User: How does this 64-residue minibinder sit on its target, a bacterial cysteine-rich CPCC domain-containing protein?

Target: MPYMCPVCGFPDLYEPPRTEGCGGSYEICPCCGFQFGVTDDDLEISYEQWRQQWIEGGMVWWSPSRKPPPGWDPVEQLRNLSKGK

Starting design: SPFEVLQALQDNFDEVEPETFEDIVFLLIREFKEMHKNGEISEEEFRKIMLEIFYAVQRYKRSN

Predicted structure:
């Protein structure tokens, strides 16, 4: 049901970031601020480029409305990106 | 209308708290997606609006 952000590893997006035939969801990841369908498609910024900027900026939680889950650890969250297999 | 809400949001950045700003942005994204799905706006119009929202968010975050 929840979906993982392919940029920062946040595990609880409401929609899949992309759907075959439909493009991006236009959801903004509450953790890293990437907007699927805009940041990638219109601005041509890759997941890896945005991730690097987010890391260099201190891995700051993006959303003022949606709070980080209890015990949120962005370094541990990034490990989610390598657990897909 | 969602067009008028988007314009008002952009015109009043300094008067909107960050949580309220984000809530309105998510509402606008949802409403424009529904309009596009229903054929009320074209794909070209929809993508232009979503890009406009993205830049509005970036400007807001820089000033707040």
């Amino acid at each position: 049901m929840p979906y993982m952000c392919p940029v920062c590893g946040f595990p609880d997006l409401y929609e899949p970031p992309r759907t075959e035939g439909c493009g991006g969801s236009y959801e903004i990841c509450p953790c890293c601020g990437f907007q699927f369908g805009v940041t990638d498609d219109d601005l041509e910024i890759s997941y890896e480029q945005w991730r690097q900027q987010w890391i260099e900026g201190g891995m700051v939680w993006w959303s003022p409305s949606r709070k980080p889950p209890p015990g949120w650890d962005p370094v541990e969250q990034l490990r989610n990106l390598s657990k897909g297999k | 209308s969602p067009f008028e809400v988007l314009q008002a949001l952009q015109d009043n950045f300094d008067e909107v708290e960050p949580e309220t700003f984000e809530d309105i942005v998510f509402l606008l994204i949802r409403e424009f997606k529904e309009m596009h799905k229903n054929g009320e706006i074209s794909e070209e119009e929809f993508r232009k609006i979503m890009l406009e929202i993205f830049y509005a968010v970036q400007r807001y975050k820089r000033s707040n």

Expert: The binder's second helix runs from the target's W62–K67 loop across to Y26 and I28. Its third helix meets target Y26, V38, D42, L43 and W62. All structures and outcomes here are computed predictions, not measurements. Swaps are always in the binder, and the partners they touch belong to the target. The starting design is the current lead.

User: P18 rests on target P64, and M50 on Y26. What's the binding outcome of P18V/M50Q?

Expert: A large predicted reduction. Both contacts survive and Q50 adds a hydrogen bond to Q35, but binder D23 loses its bond to S65. A disturbed hold on that loop may contribute.

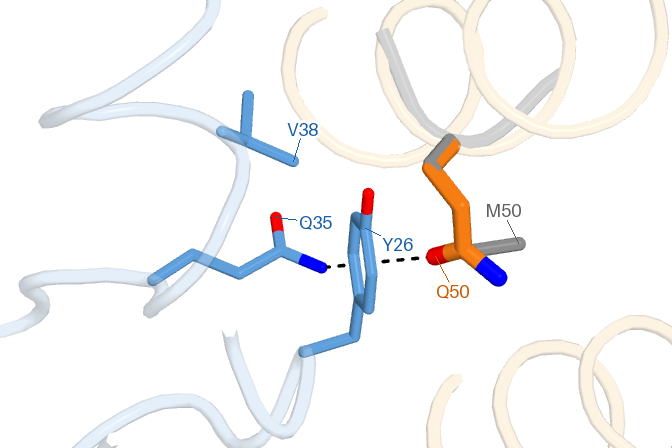
M50Q, old side chain gray and new orange, with target Y26, Q35 and V38 in blue. Here and below, any dashes link polar atoms that lie close in one sampled model; the text goes by what most predictions agree on, which may be fewer bonds.

User: V25 grazes target I28, while K33 forms a salt bridge with E15 and hydrogen-bonds to the S25 backbone. Any binding penalty from V25M/K33I?

Expert: Yes, a predicted penalty. M25 finds no lasting partner, and I33 lies against Y26. That nonpolar contact probably cannot replace lysine's two polar links.

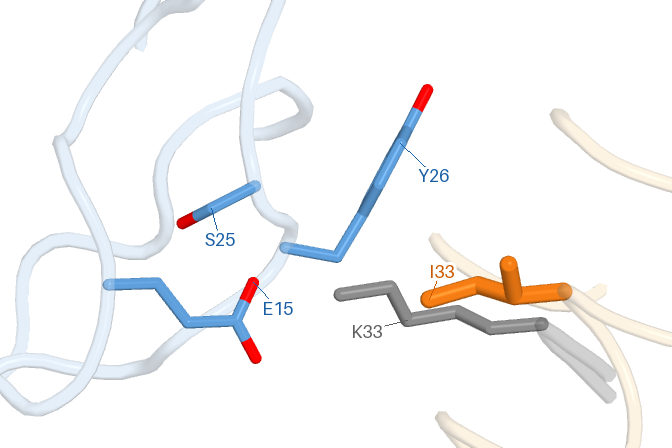
K33I with target E15, S25 and Y26.

User: P18 touches target P64; E22 lies along W62–S65, hydrogen-bonding to both serines. Is P18V/E22L a help, a hindrance, or neither?

Expert: A major hindrance, as modelled. V18 keeps P64 and L22 touches W62 and P64, but leucine cannot bond to the serines. Binder E19 and D23 also lose their bonds to S65, suggesting that this polar network unravels together.

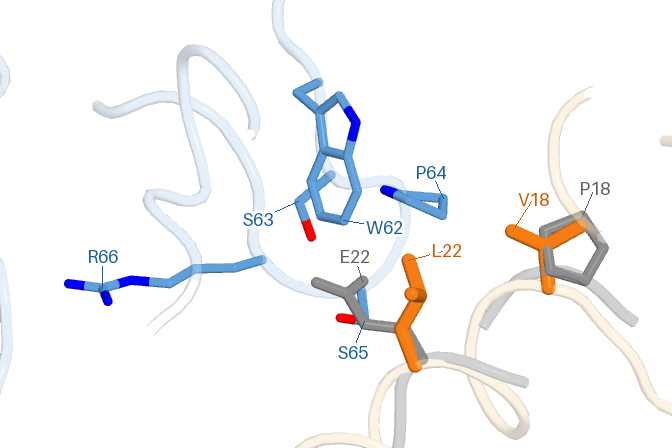
P18V/E22L beside target W62 through R66.

User: F26 and I29 both contact target I28, and I29 also meets Y26. What is the expected effect of F26W/I29V?

Expert: It is expected to diminish binding greatly. W26 lies on E27 instead, and V29 retains only Y26. Both leave I28, probably spoiling the hydrophobic fit.

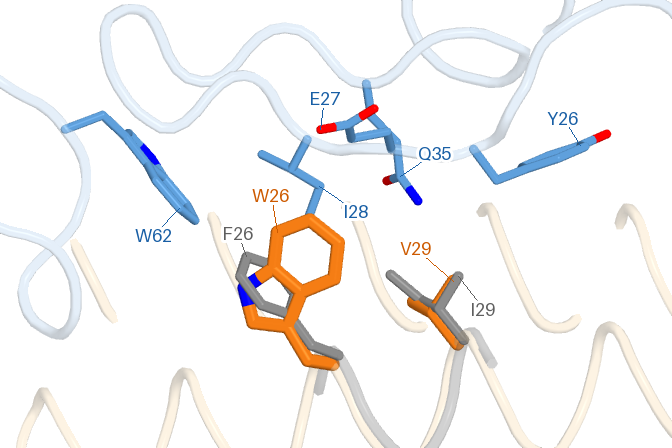
F26W/I29V with target Y26, E27 and I28.

User: E22 holds the target's loop serines, and I29 covers Y26 and I28. What verdict would you give E22F/I29Y?

Expert: Very unfavourable; predicted binding drops sharply. F22 touches W62 and P64, while Y29 meets Y26 and E27 and hydrogen-bonds to E15. Losing the serine bonds likely outweighs these additions.

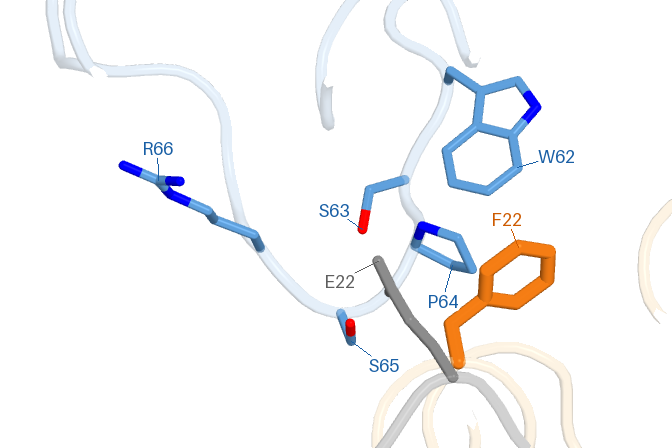
E22F beside target W62 through R66.

User: P18 sits against target P64. What's the outcome of P18I alone?

Expert: A reduction in predicted binding. I18 still touches P64, but binder E19 and D23 lose their hydrogen bonds to S65. Proline's rigid ring may position those neighbours, which would also fit both valine designs.

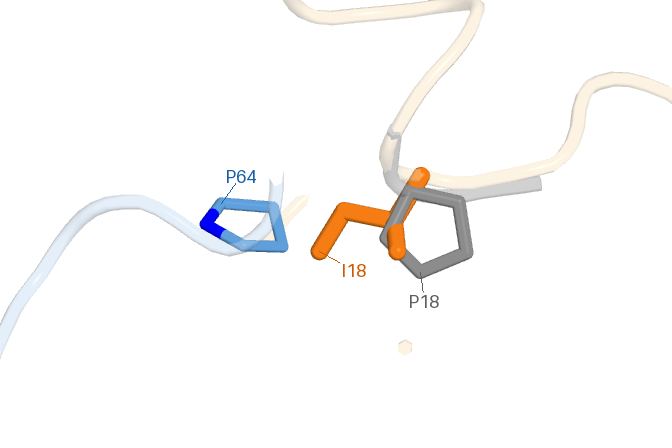
P18I with target P64.

User: R47 forms a salt bridge with target D42, and L51 brushes V38, D42 and L43. Any penalty from R47H/L51K?

Expert: Yes, a penalty is predicted. H47 hardly reaches Y26 or D42, while K51 settles against D42 and L43 without restoring the bridge. The missing charge pair is a plausible cause.

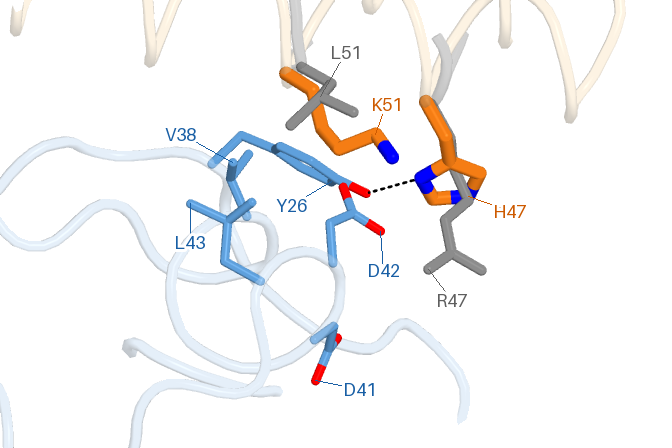
R47H/L51K with target Y26, V38, D42 and L43.

User: E19 touches target P64 and S65, bonds to S65 through its backbone, and pairs with K67. L51 is at the interface's fringe. Does E19Y/L51F help, hinder, or neither?

Expert: It hinders predicted binding severely. Y19 merely rests on S65, and F51 on L43. The K67 salt bridge disappears, as do two bonds to S65 and packing on target I28, so several losses probably add up.

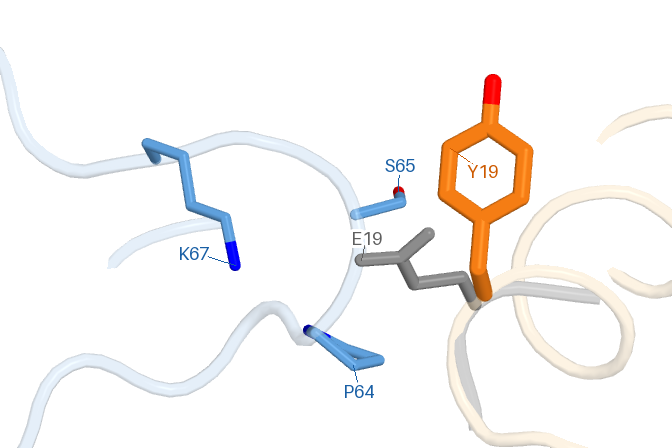
E19Y with target P64, S65 and K67.

User: The binder's own S63 has no stable partner. What effect is expected from S63N?

Expert: Essentially no effect on binding is expected. N63 likewise makes no lasting contact, which probably explains it. The swap is not kept.

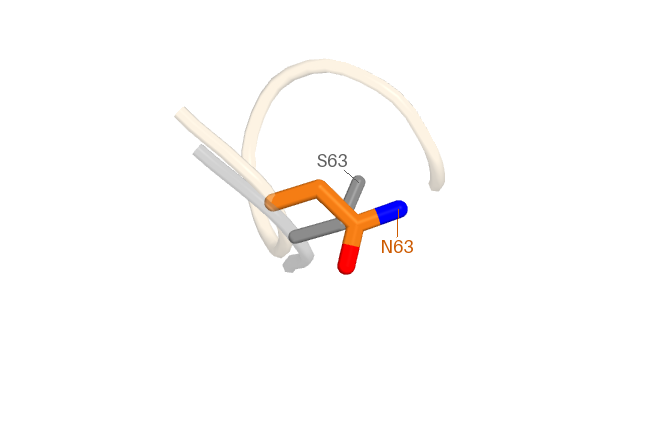
Binder S63N, with no target residue near enough to draw.

User: Back to E19, which lies on target P64 and S65 and pairs with K67. Your verdict on E19K?

Expert: Unfavourable; computed binding goes down. K19 keeps its hold on S65 but loses P64 and the salt bridge. A positive charge probably sits poorly near K67. The starting design remains the current lead.

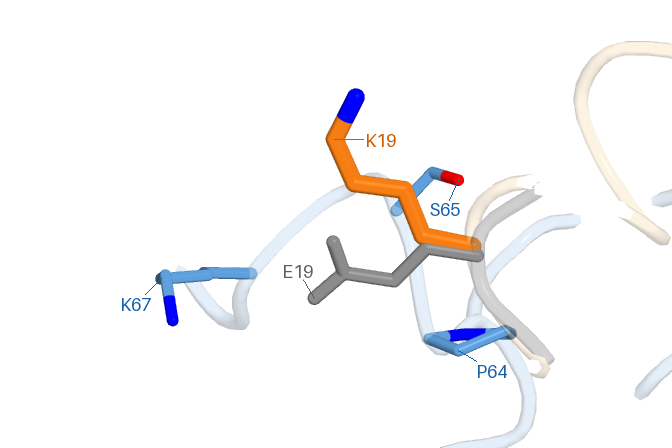
E19K with target P64, S65 and K67.

User: F46 leans on target Y26. What's the binding outcome of F46L?

Expert: A predicted improvement, making this design the current lead. L46 still meets Y26, and binder K33 now lies against that ring too. The smaller hydrophobic side chain may let its neighbours settle around the tyrosine.

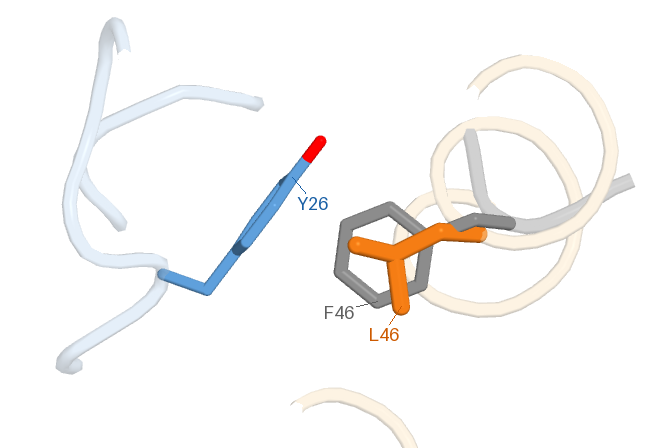
F46L with target Y26.

User: In that lead, E22 bonds to target S63 and the S65 backbone, and F26 touches I28. Any penalty from E22N/F26Y?

Expert: Yes, a heavy predicted penalty. N22 bonds only to S65, and Y26 bonds to the I28 backbone. Loosening the hold on the loop may be responsible, though neither swap is tested alone.

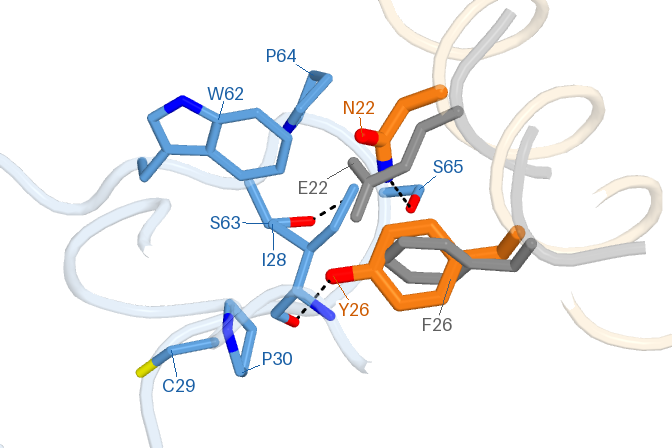
E22N/F26Y with target I28 and W62 through S65.

User: L51 only skims target V38, D42 and L43. Is L51P a help, a hindrance, or neither?

Expert: A predicted hindrance, although P51 packs more closely on V38 and D42. The contacts don't explain it; proline may strain the third helix.

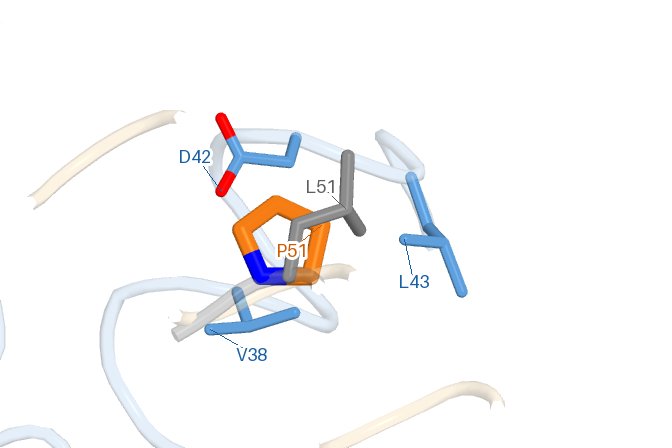
L51P with target V38, D42 and L43.

User: E22 spans target W62–S65, while K61 lies on W62 and bonds to its backbone. What is the expected effect of E22D/K61R?

Expert: It is expected to enhance binding, and both swaps join F46L in the current lead. D22 leaves W62 but bonds to both serines, and R61 preserves lysine's contacts. Binder F26 shifts from target I28 to Y14. The shorter acid may fit the loop better, or arginine may suit W62; their contributions can't be separated.

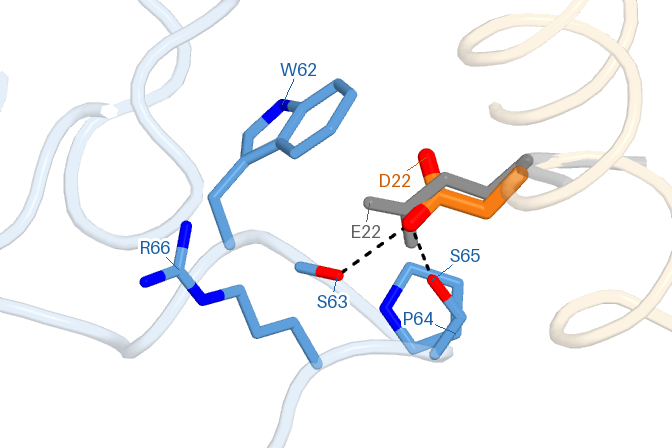
E22D beside target W62 through R66.

User: R61 now rests on target W62 and bonds to its backbone. What verdict would you give R61I?

Expert: Strongly unfavourable; modelled binding falls steeply. I61 still touches W62, but its side chain cannot donate a hydrogen bond. That suggests the bond made by both lysine and arginine matters.

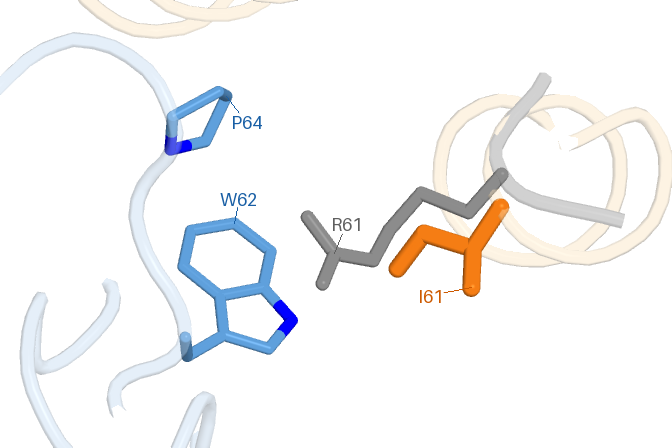
R61I with target W62 and P64.

User: E19 meets target P64, S65 and K67, and M50 touches Y26. What's the outcome of E19H/M50A?

Expert: A large reduction in predicted binding. H19 retains only S65, and A50 still reaches Y26 with much less side chain to offer. The lost salt bridge and thinner packing could both contribute.

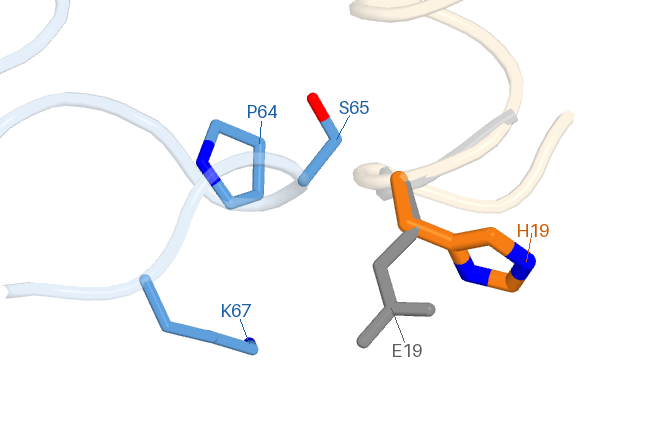
E19H with target P64, S65 and K67.

User: F54 lies across target V38 and L43. Any binding penalty from F54N?

Expert: None; it's a predicted bonus, and the swap enters the current lead. N54 gives up L43, keeps V38 and hydrogen-bonds to Q35. A small amide may suit this partly polar spot better than a bulky ring.

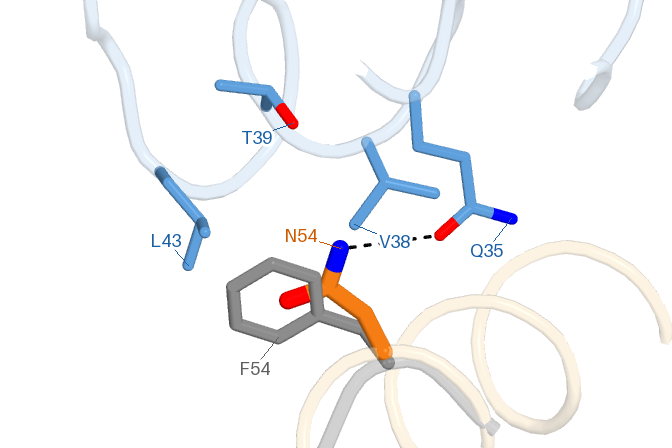
F54N with target Q35, V38, T39 and L43.

User: D22 bonds to target S63 and S65, and L51 lightly touches V38, D42 and L43. Does D22N/L51Y help, hinder, or neither?

Expert: It is predicted to hinder binding greatly. N22 keeps aspartate's contacts and Y51 rests on L43, while binder E19 slips off P64. Those changes hardly explain such a drop. A neutral amide may bond more weakly than the acid, or tyrosine may crowd its site.

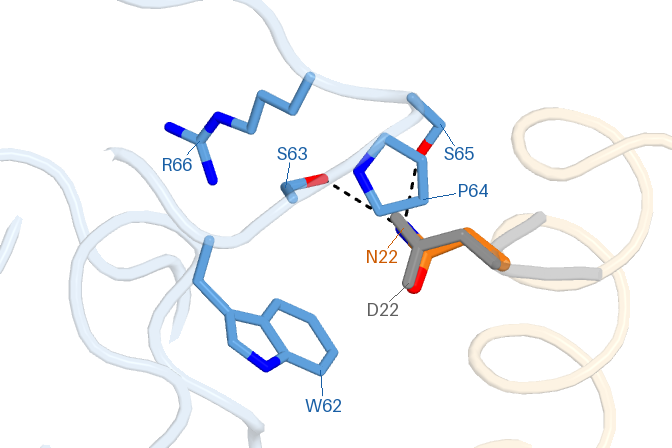
D22N beside target W62 through R66.

User: Which design comes out best overall?

Expert: The one carrying E22D/F46L/F54N/K61R, predicted to bind far better than the start, with a confidently modelled interface.

Final design: SPFEVLQALQDNFDEVEPETFDDIVFLLIREFKEMHKNGEISEEELRKIMLEINYAVQRYRRSN

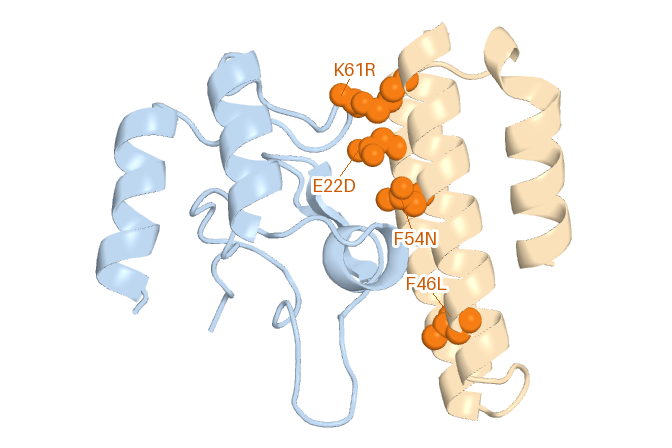
The final complex, target pale blue and binder pale orange, with side chains that differ from the start as orange spheres.

User: What does this target want from a binder?

Expert: At the target's S63–S65 loop, the predictions favor an acid at binder position 22, aspartate in the best design, supported by P18, E19 and D23. Target W62 suits binder V57 alongside a long hydrogen-bond donor, arginine or lysine, at 61.

Around target Y26, they favor hydrophobic binder residues I29, M50 and L46, with leucine preferred to phenylalanine at 46. Binder K33 and R47 supply positive charges for target E15 and D42, and a small amide at 54 suits target Q35.

They argue against replacing proline at 18, reversing the charge at 19, putting proline at 51 or removing the donor at 61. Every design lacking the acid at 22 also fares far worse, though each carries a second swap. Above all, avoid trading an existing salt bridge or hydrogen bond for nonpolar contact.